Interviewer: The target is a MerR family transcriptional regulator from Snodgrassella, possibly just one domain: MNNIQQDIELSFDDLVRACDNQSSWVLSLIAESVIPATQKPELERYTGYHMAIARRAWRIHRDFDASASATALILQLLDEVEDLRRRG

The starting design is a 94-residue minibinder: NELAKEVKEKVKSAEKEVKEMLEKVEKKEEKEEEENEEDKERFKRLEKRIINFVKEVDEKIDKGEASEKDLENYKKFLDIALEVLKALFERIIS

This is the structural model for those sequences.
């Protein structure tokens, strides 16, 4: 019981609220595979991990006026840079 | 203006370079019996996202929707994206 954020069950509406109530934005993050989901994203249960991604994606969108496509690219670049540093 | 022309030329050059790298990755994929699926999939996903980004930048410039600050940020961002893709490319090819 030492990672409460990973044990939290969050709804789609919780993710939307974290993204300034922009449900279309959350759906576009799912379409870009930034937030993994099956065919029924509004019915899925999400974890604190997904919330952290959604909040990070929202900050990028807000601060850079970035599209969902650009936000997905930025997020992947950050992951790739971190991976390169660990392997390098 | 001059900055917009510079960014559009950089976008065209980046698109060409990225597609040439993809062709080489796909050719190596066809040649090998064992695949490094994780690295190849990460490369293909990043390549697609870079291509989509450059197309969006080109469209925003054509519509006059990019400020001078936006253009400078696009230029810097594209440099970073290409550097990361090249690093992944080298890991796959070598």
């Amino acid at each position: 019981m030492n990672n409460i954020q990973q044990d939290i069950e969050l709804s789609f509406d919780d993710l939307v609220r974290a993204c300034d109530n922009q449900s279309s934005w959350v759906l576009s993050l799912i379409a870009e595979s930034v937030i993994p989901a099956t065919q029924k994203p509004e019915l899925e249960r999400y974890t604190g991990y997904h919330m952290a991604i959604a909040r990070r994606a929202w900050r990028i969108h807000r601060d850079f006026d970035a599209s969902a496509s650009a936000t997905a690219l930025i997020l992947q670049l950050l992951d790739e840079v971190e991976d390169l540093r660990r392997r390098g | 203006n001059e900055l917009a022309k510079e960014v559009k030329e950089k976008v065209k050059s980046a698109e060409k370079e990225v597609k040439e790298m993809l062709e080489k990755v796909e050719k190596k994929e066809e040649k090998e019996e064992e695949e490094n699926e994780e690295d190849k999939e990460r490369f293909k996903r990043l390549e697609k996202r870079i291509i989509n980004f450059v197309k969006e930048v080109d469209e925003k410039i054509d519509k006059g929707e990019a400020s001078e600050k936006d253009l400078e940020n696009y230029k810097k961002f594209l440099d970073i994206a290409l550097e990361v893709l090249k690093a992944l490319f080298e890991r796959i090819i070598s």

How does it sit?

Designer: All structures and binding outcomes here are predictions, not measurements. The binder's second and third helices cover the target's Leu73, Ile74 and Leu77, using Leu46, Ile50, Phe53, Phe77, Ala81 and Val84. Around that hydrophobic patch, binder Arg42 forms salt bridges with target Glu80 and Asp83, while binder Arg49 hydrogen-bonds to target Gln76 and the backbone of Glu32.

Interviewer: Each step mutates the best binder so far, the reference. What does R45K/K48R/N73F do?

Designer: It scores above the start and becomes the reference. Lys45 rests against the target's Gln76, which Arg45 only grazed. Arg48 and Phe73 make no lasting contact in this model. The closer fit may help, but no mutation is isolated.

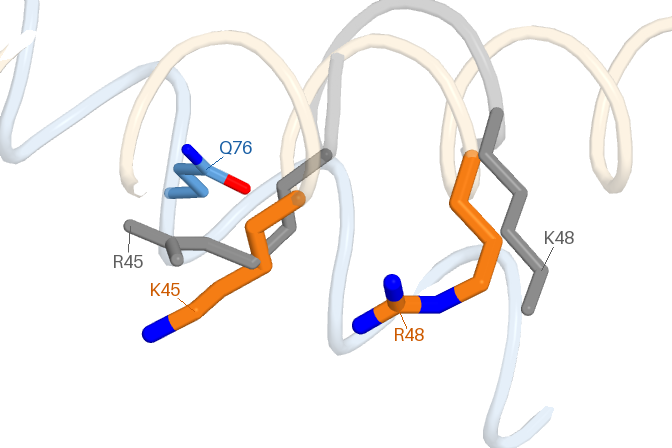
R45K and K48R near target Gln76, with old side chains gray, new ones orange and target residues blue. Each close-up shows one of several predicted models, with close polar atoms joined by dashes; only those that persist from model to model count as bonds in the text.

Interviewer: And R42M/F77Y/R91T?

Designer: Predicted affinity drops sharply, and the binder has no reliable placement. Both arginines formed salt bridges with the target's Asp83, which neutral replacements cannot do. Tyr77 also brings a hydroxyl to a hydrophobic patch.

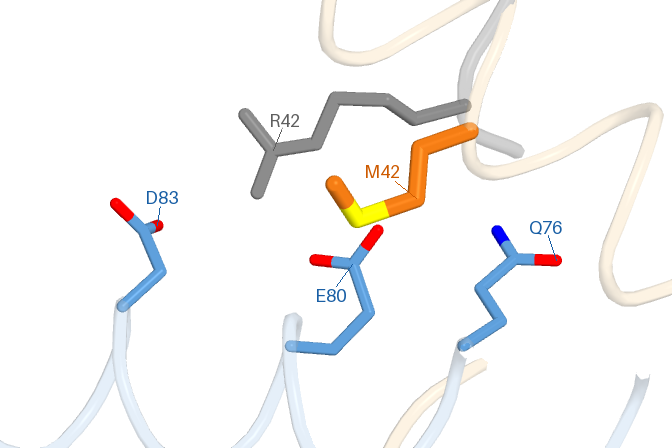
R42M laid onto the earlier pose, with target Gln76, Glu80 and Asp83.

Interviewer: What about R49Q/L88Q?

Designer: It scores far below the reference, without a trustworthy pose. Arg49 reached the target's Glu32, Ala72, Leu73 and Gln76, whereas Leu88 only brushed target Glu80. Shortening Arg49 is a plausible cause, though both changed together.

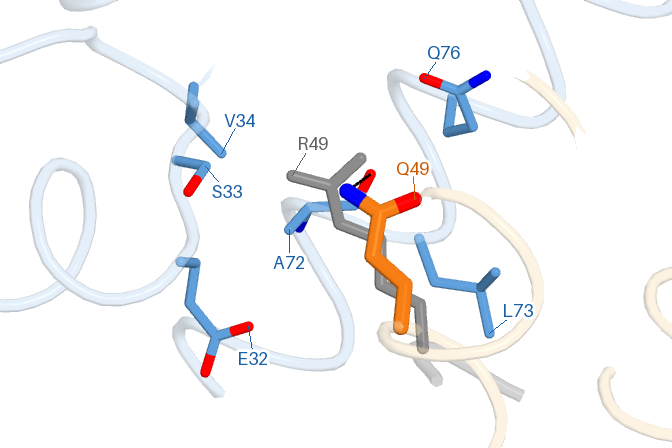
R49Q with target Glu32, Ala72, Leu73 and Gln76.

Interviewer: How does R49N/F77L fare?

Designer: Predicted affinity is about unchanged, so the reference stays. Asn49 loses the arginine's hydrogen bonds, touching only the target's Leu73. Binder Leu77 keeps target Leu73 and Ile74, and trades target Leu77 for Ala70. A loss and a gain may be cancelling.

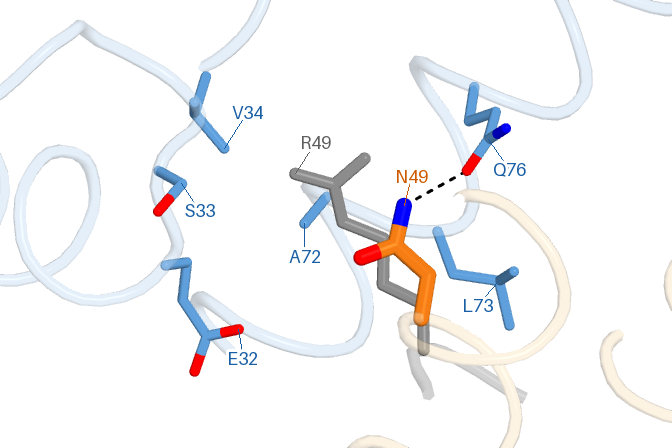
R49N with target Glu32, Ala72, Leu73 and Gln76.

Interviewer: And R42E/L46Y/L88S?

Designer: The modelled interaction gets much weaker, and the pose becomes uncertain. Glu42 would put negative charge beside the target's acidic Glu80 and Asp83. Tyrosine may also crowd the spot where Leu46 met target Gln76 and Leu77.

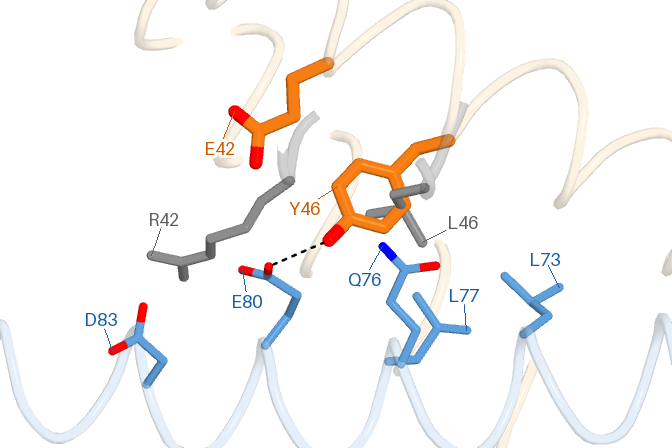
L46Y and R42E with target Gln76, Leu77, Glu80 and Asp83.

Interviewer: What happens with L46Q/F53Y/A81F?

Designer: It underperforms heavily in silico, with no dependable arrangement. The original residues all lay against the target's Leu73 or Leu77. Added polarity at 46 and 53, or bulk at 81, could spoil that fit.

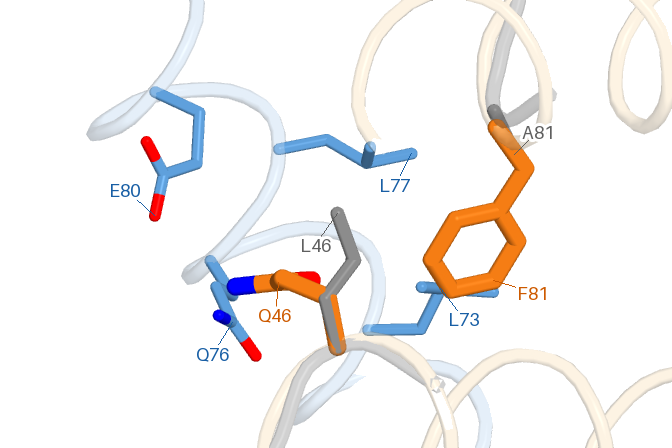
L46Q and A81F laid onto the earlier pose, with target Leu73, Gln76, Leu77 and Glu80.

Interviewer: And R42I/L46A/A87E?

Designer: This is predicted to impair binding severely, leaving the placement unclear. Ile42 cannot form salt bridges, Ala46 offers less hydrophobic surface, and Glu87 puts charge where alanine touched the target's Leu84. Any could contribute.

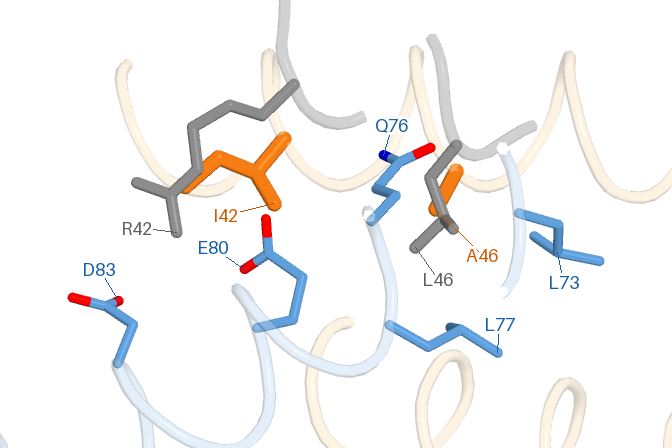
R42I and L46A with target Gln76, Leu77, Glu80 and Asp83.

Interviewer: What about R42V/F77Y?

Designer: It scores far below the reference, with no convincing pose. Every variant lacking Arg42 has fared this way, suggesting its salt bridges matter. Tyr77 might disturb contact with the target's Leu73, Ile74 and Leu77, but it never appears with Arg42 intact.

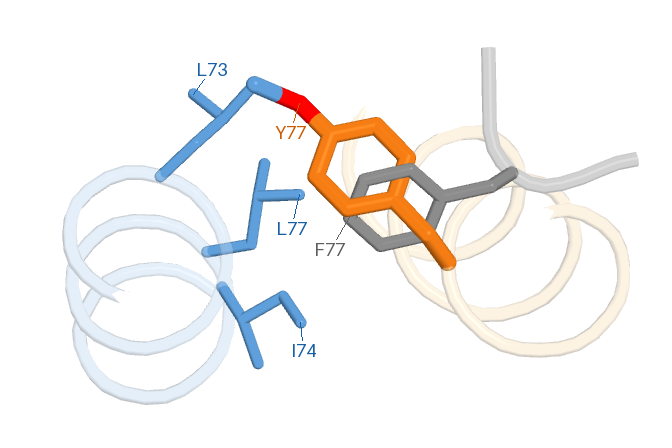
F77Y with target Leu73, Ile74 and Leu77.

Interviewer: How about F77L/R91V?

Designer: Predicted affinity increases greatly, making this the reference. Binder Leu77 again nestles against the target's Ala70, Leu73 and Ile74. Val91 gives up a salt bridge to target Asp83 but removes a positive charge near target Arg87. Binder Arg42 also lies closer against the acidic pair. Better fit and less repulsion could both contribute.

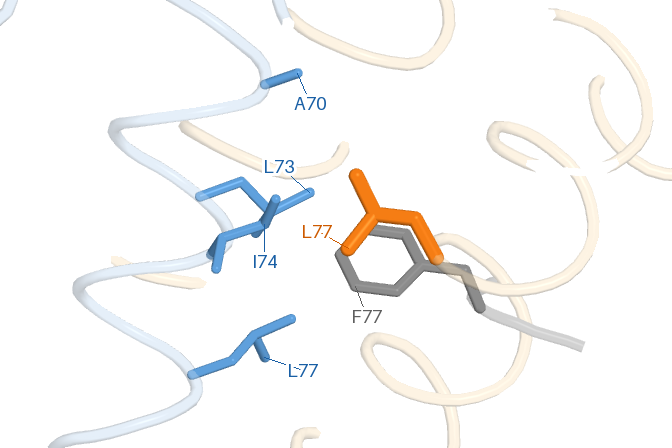
F77L with target Ala70, Leu73, Ile74 and Leu77.

Interviewer: And R49N/I80K?

Designer: The modelled interaction weakens greatly. Asn49 keeps only the target's Leu73, losing the hydrogen bonds and a salt bridge that Arg49 now makes with target Glu32. Lys80 brings charge to the edge of target Leu77 and Val81, probably an unfavorable setting.

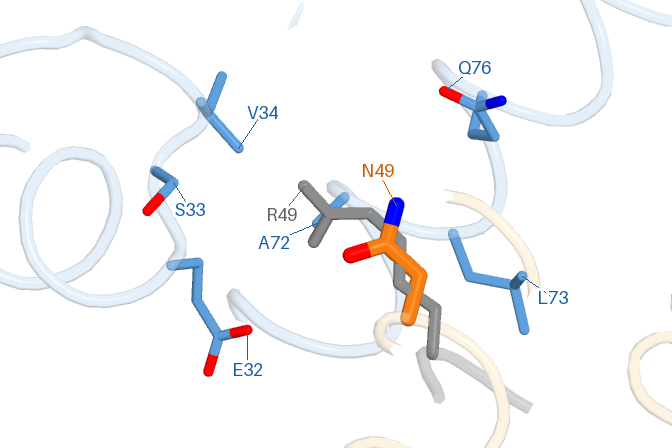
R49N with target Glu32, Ala72, Leu73 and Gln76.

Interviewer: What does L46I/A87Y do?

Designer: Predicted affinity decreases. Ile46, branched nearer the backbone, trades the target's Leu77 for Glu80, while Tyr87 touches target Leu84 as alanine did. Binder Arg42 loses its backbone hydrogen bond to target Gln76 and some packing, so the local fit may have loosened.

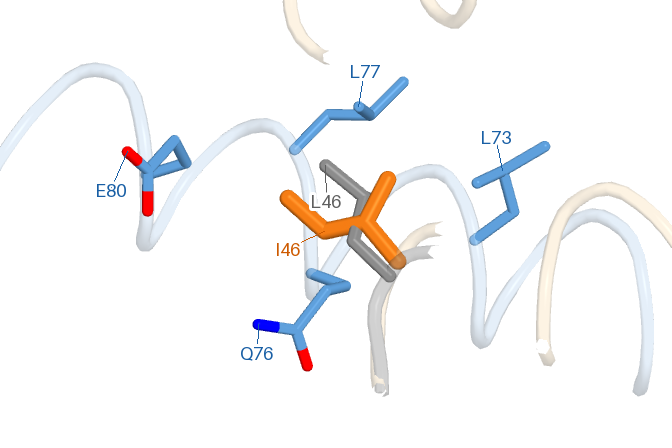
L46I with target Leu73, Gln76, Leu77 and Glu80.

Interviewer: And L46T/R49Y?

Designer: It scores level with the reference, which stays. Thr46 loses the target's Leu77 but hydrogen-bonds to its Gln76. Tyr49 still covers target Ala72, Leu73 and Gln76, and hydrogen-bonds to the backbone of Glu32 and Ser33. Those bonds may offset the lost salt bridge.

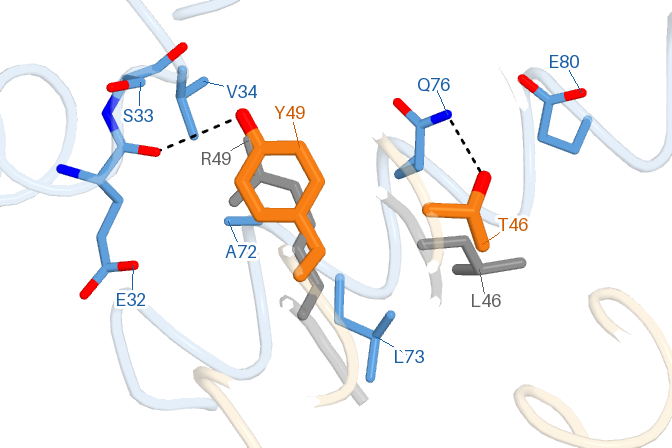
R49Y and L46T with target Glu32, Ser33, Leu73 and Gln76.

Interviewer: What about N1S/A14V?

Designer: It outperforms the reference in silico and replaces it. Neither position, at the chain's start or in the first helix, touches the target consistently. Binder Leu88 gains contact with target Glu80, but the contacts don't really explain the improvement.

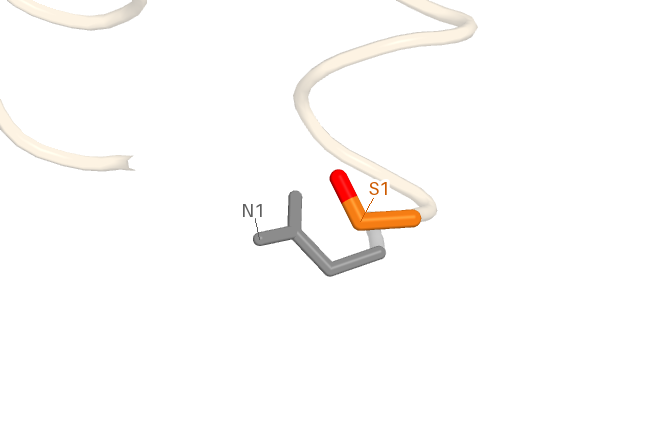
N1S, with no target residue close enough to draw.

Interviewer: How does R49N/I80K fare on this reference?

Designer: It is predicted to impair binding, plainly though less severely than before. Asn49 again retains just the target's Leu73, and Lys80 skims target Leu77 and Val81. Binder Asn52 also loses hydrogen bonds to target Glu32 and Ser69.

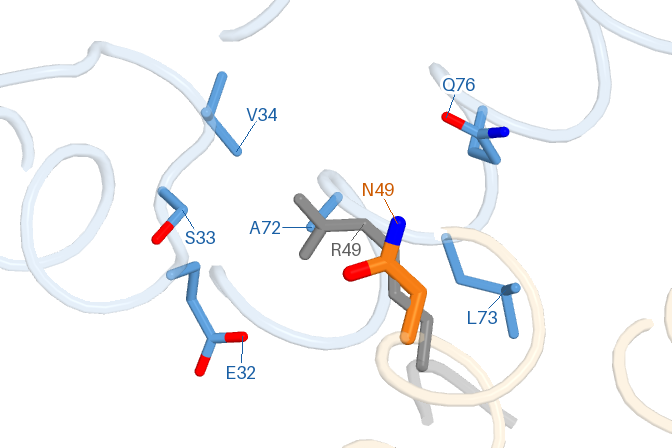
R49N with target Glu32, Ala72, Leu73 and Gln76.

Interviewer: And E2P/I51R?

Designer: The modelled interaction is about as strong, and the reference stays. Neither position engages the target, before or after. Binder Asn52 loses the same hydrogen bonds, so they look dispensable.

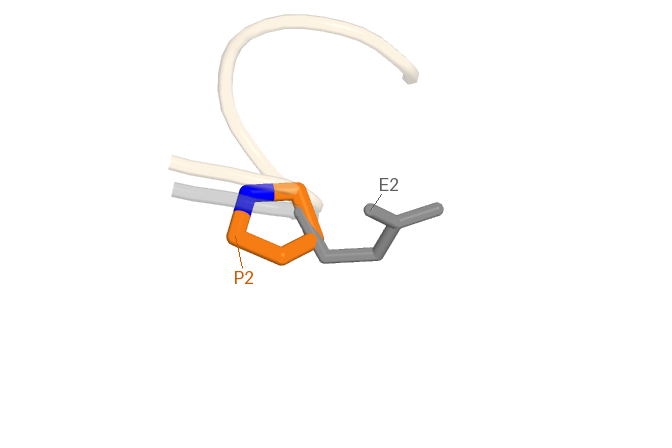
E2P, with no target residue close enough to draw.

Interviewer: What about E34G/R49N/V54Q?

Designer: It scores below the reference. Asn49 touches the target's Leu73 and hydrogen-bonds to its Gln76, but misses Glu32. Positions 34 and 54 make no stable contact, though they could affect the fold. Asparagine's short reach seems costly, perhaps masked earlier when F77L arrived with it.

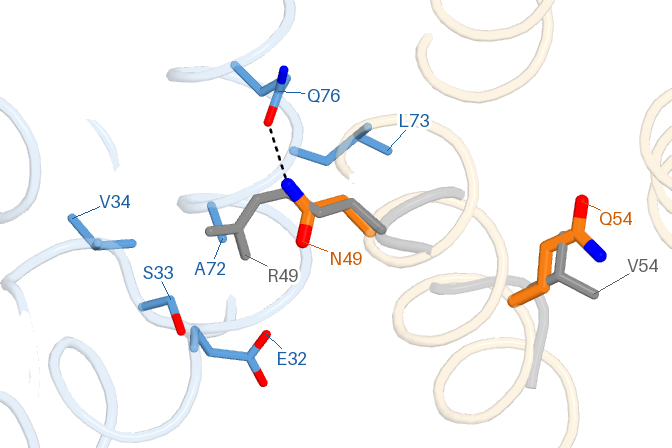
R49N and V54Q with target Glu32, Ala72, Leu73 and Gln76.

Interviewer: Which design comes out best?

Designer: The one carrying N1S/A14V/R45K/K48R/N73F/F77L/R91V, which scores far above the start with a confidently modelled interface: SELAKEVKEKVKSVEKEVKEMLEKVEKKEEKEEEENEEDKERFKKLERRIINFVKEVDEKIDKGEASEKDLEFYKKLLDIALEVLKALFEVIIS

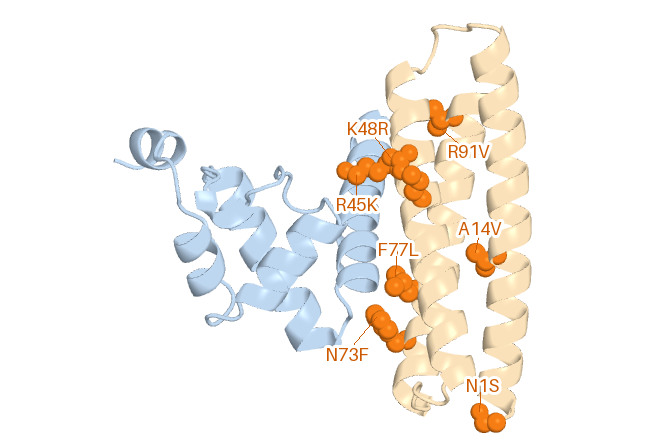
The final complex, target pale blue and binder pale orange, with side chains that differ from the start as orange spheres.

Interviewer: So what does this target want from a binder?

Designer: The predictions favor hydrophobic cover for the target's Ala70, Leu73, Ile74 and Leu77, supplied by binder Leu46, Phe53, Leu77, Ala81 and Val84. In the final model, binder Phe73 extends it to target Phe64 and Ala66.

Around that core, they favor arginine at binder position 42, facing target Glu80 and Asp83, and a long hydrogen-bonding side chain at 49 that reaches target Glu32. Arginine serves there, as does tyrosine paired with Thr46. At binder position 91, near target Arg87, neutral valine is favored in combination with F77L.

They disfavor replacing Arg42, shortening residue 49, and adding bulk or charge around the hydrophobic patch, though polar Thr46 can be tolerated. Since mutations always came in groups, each preference remains an inference.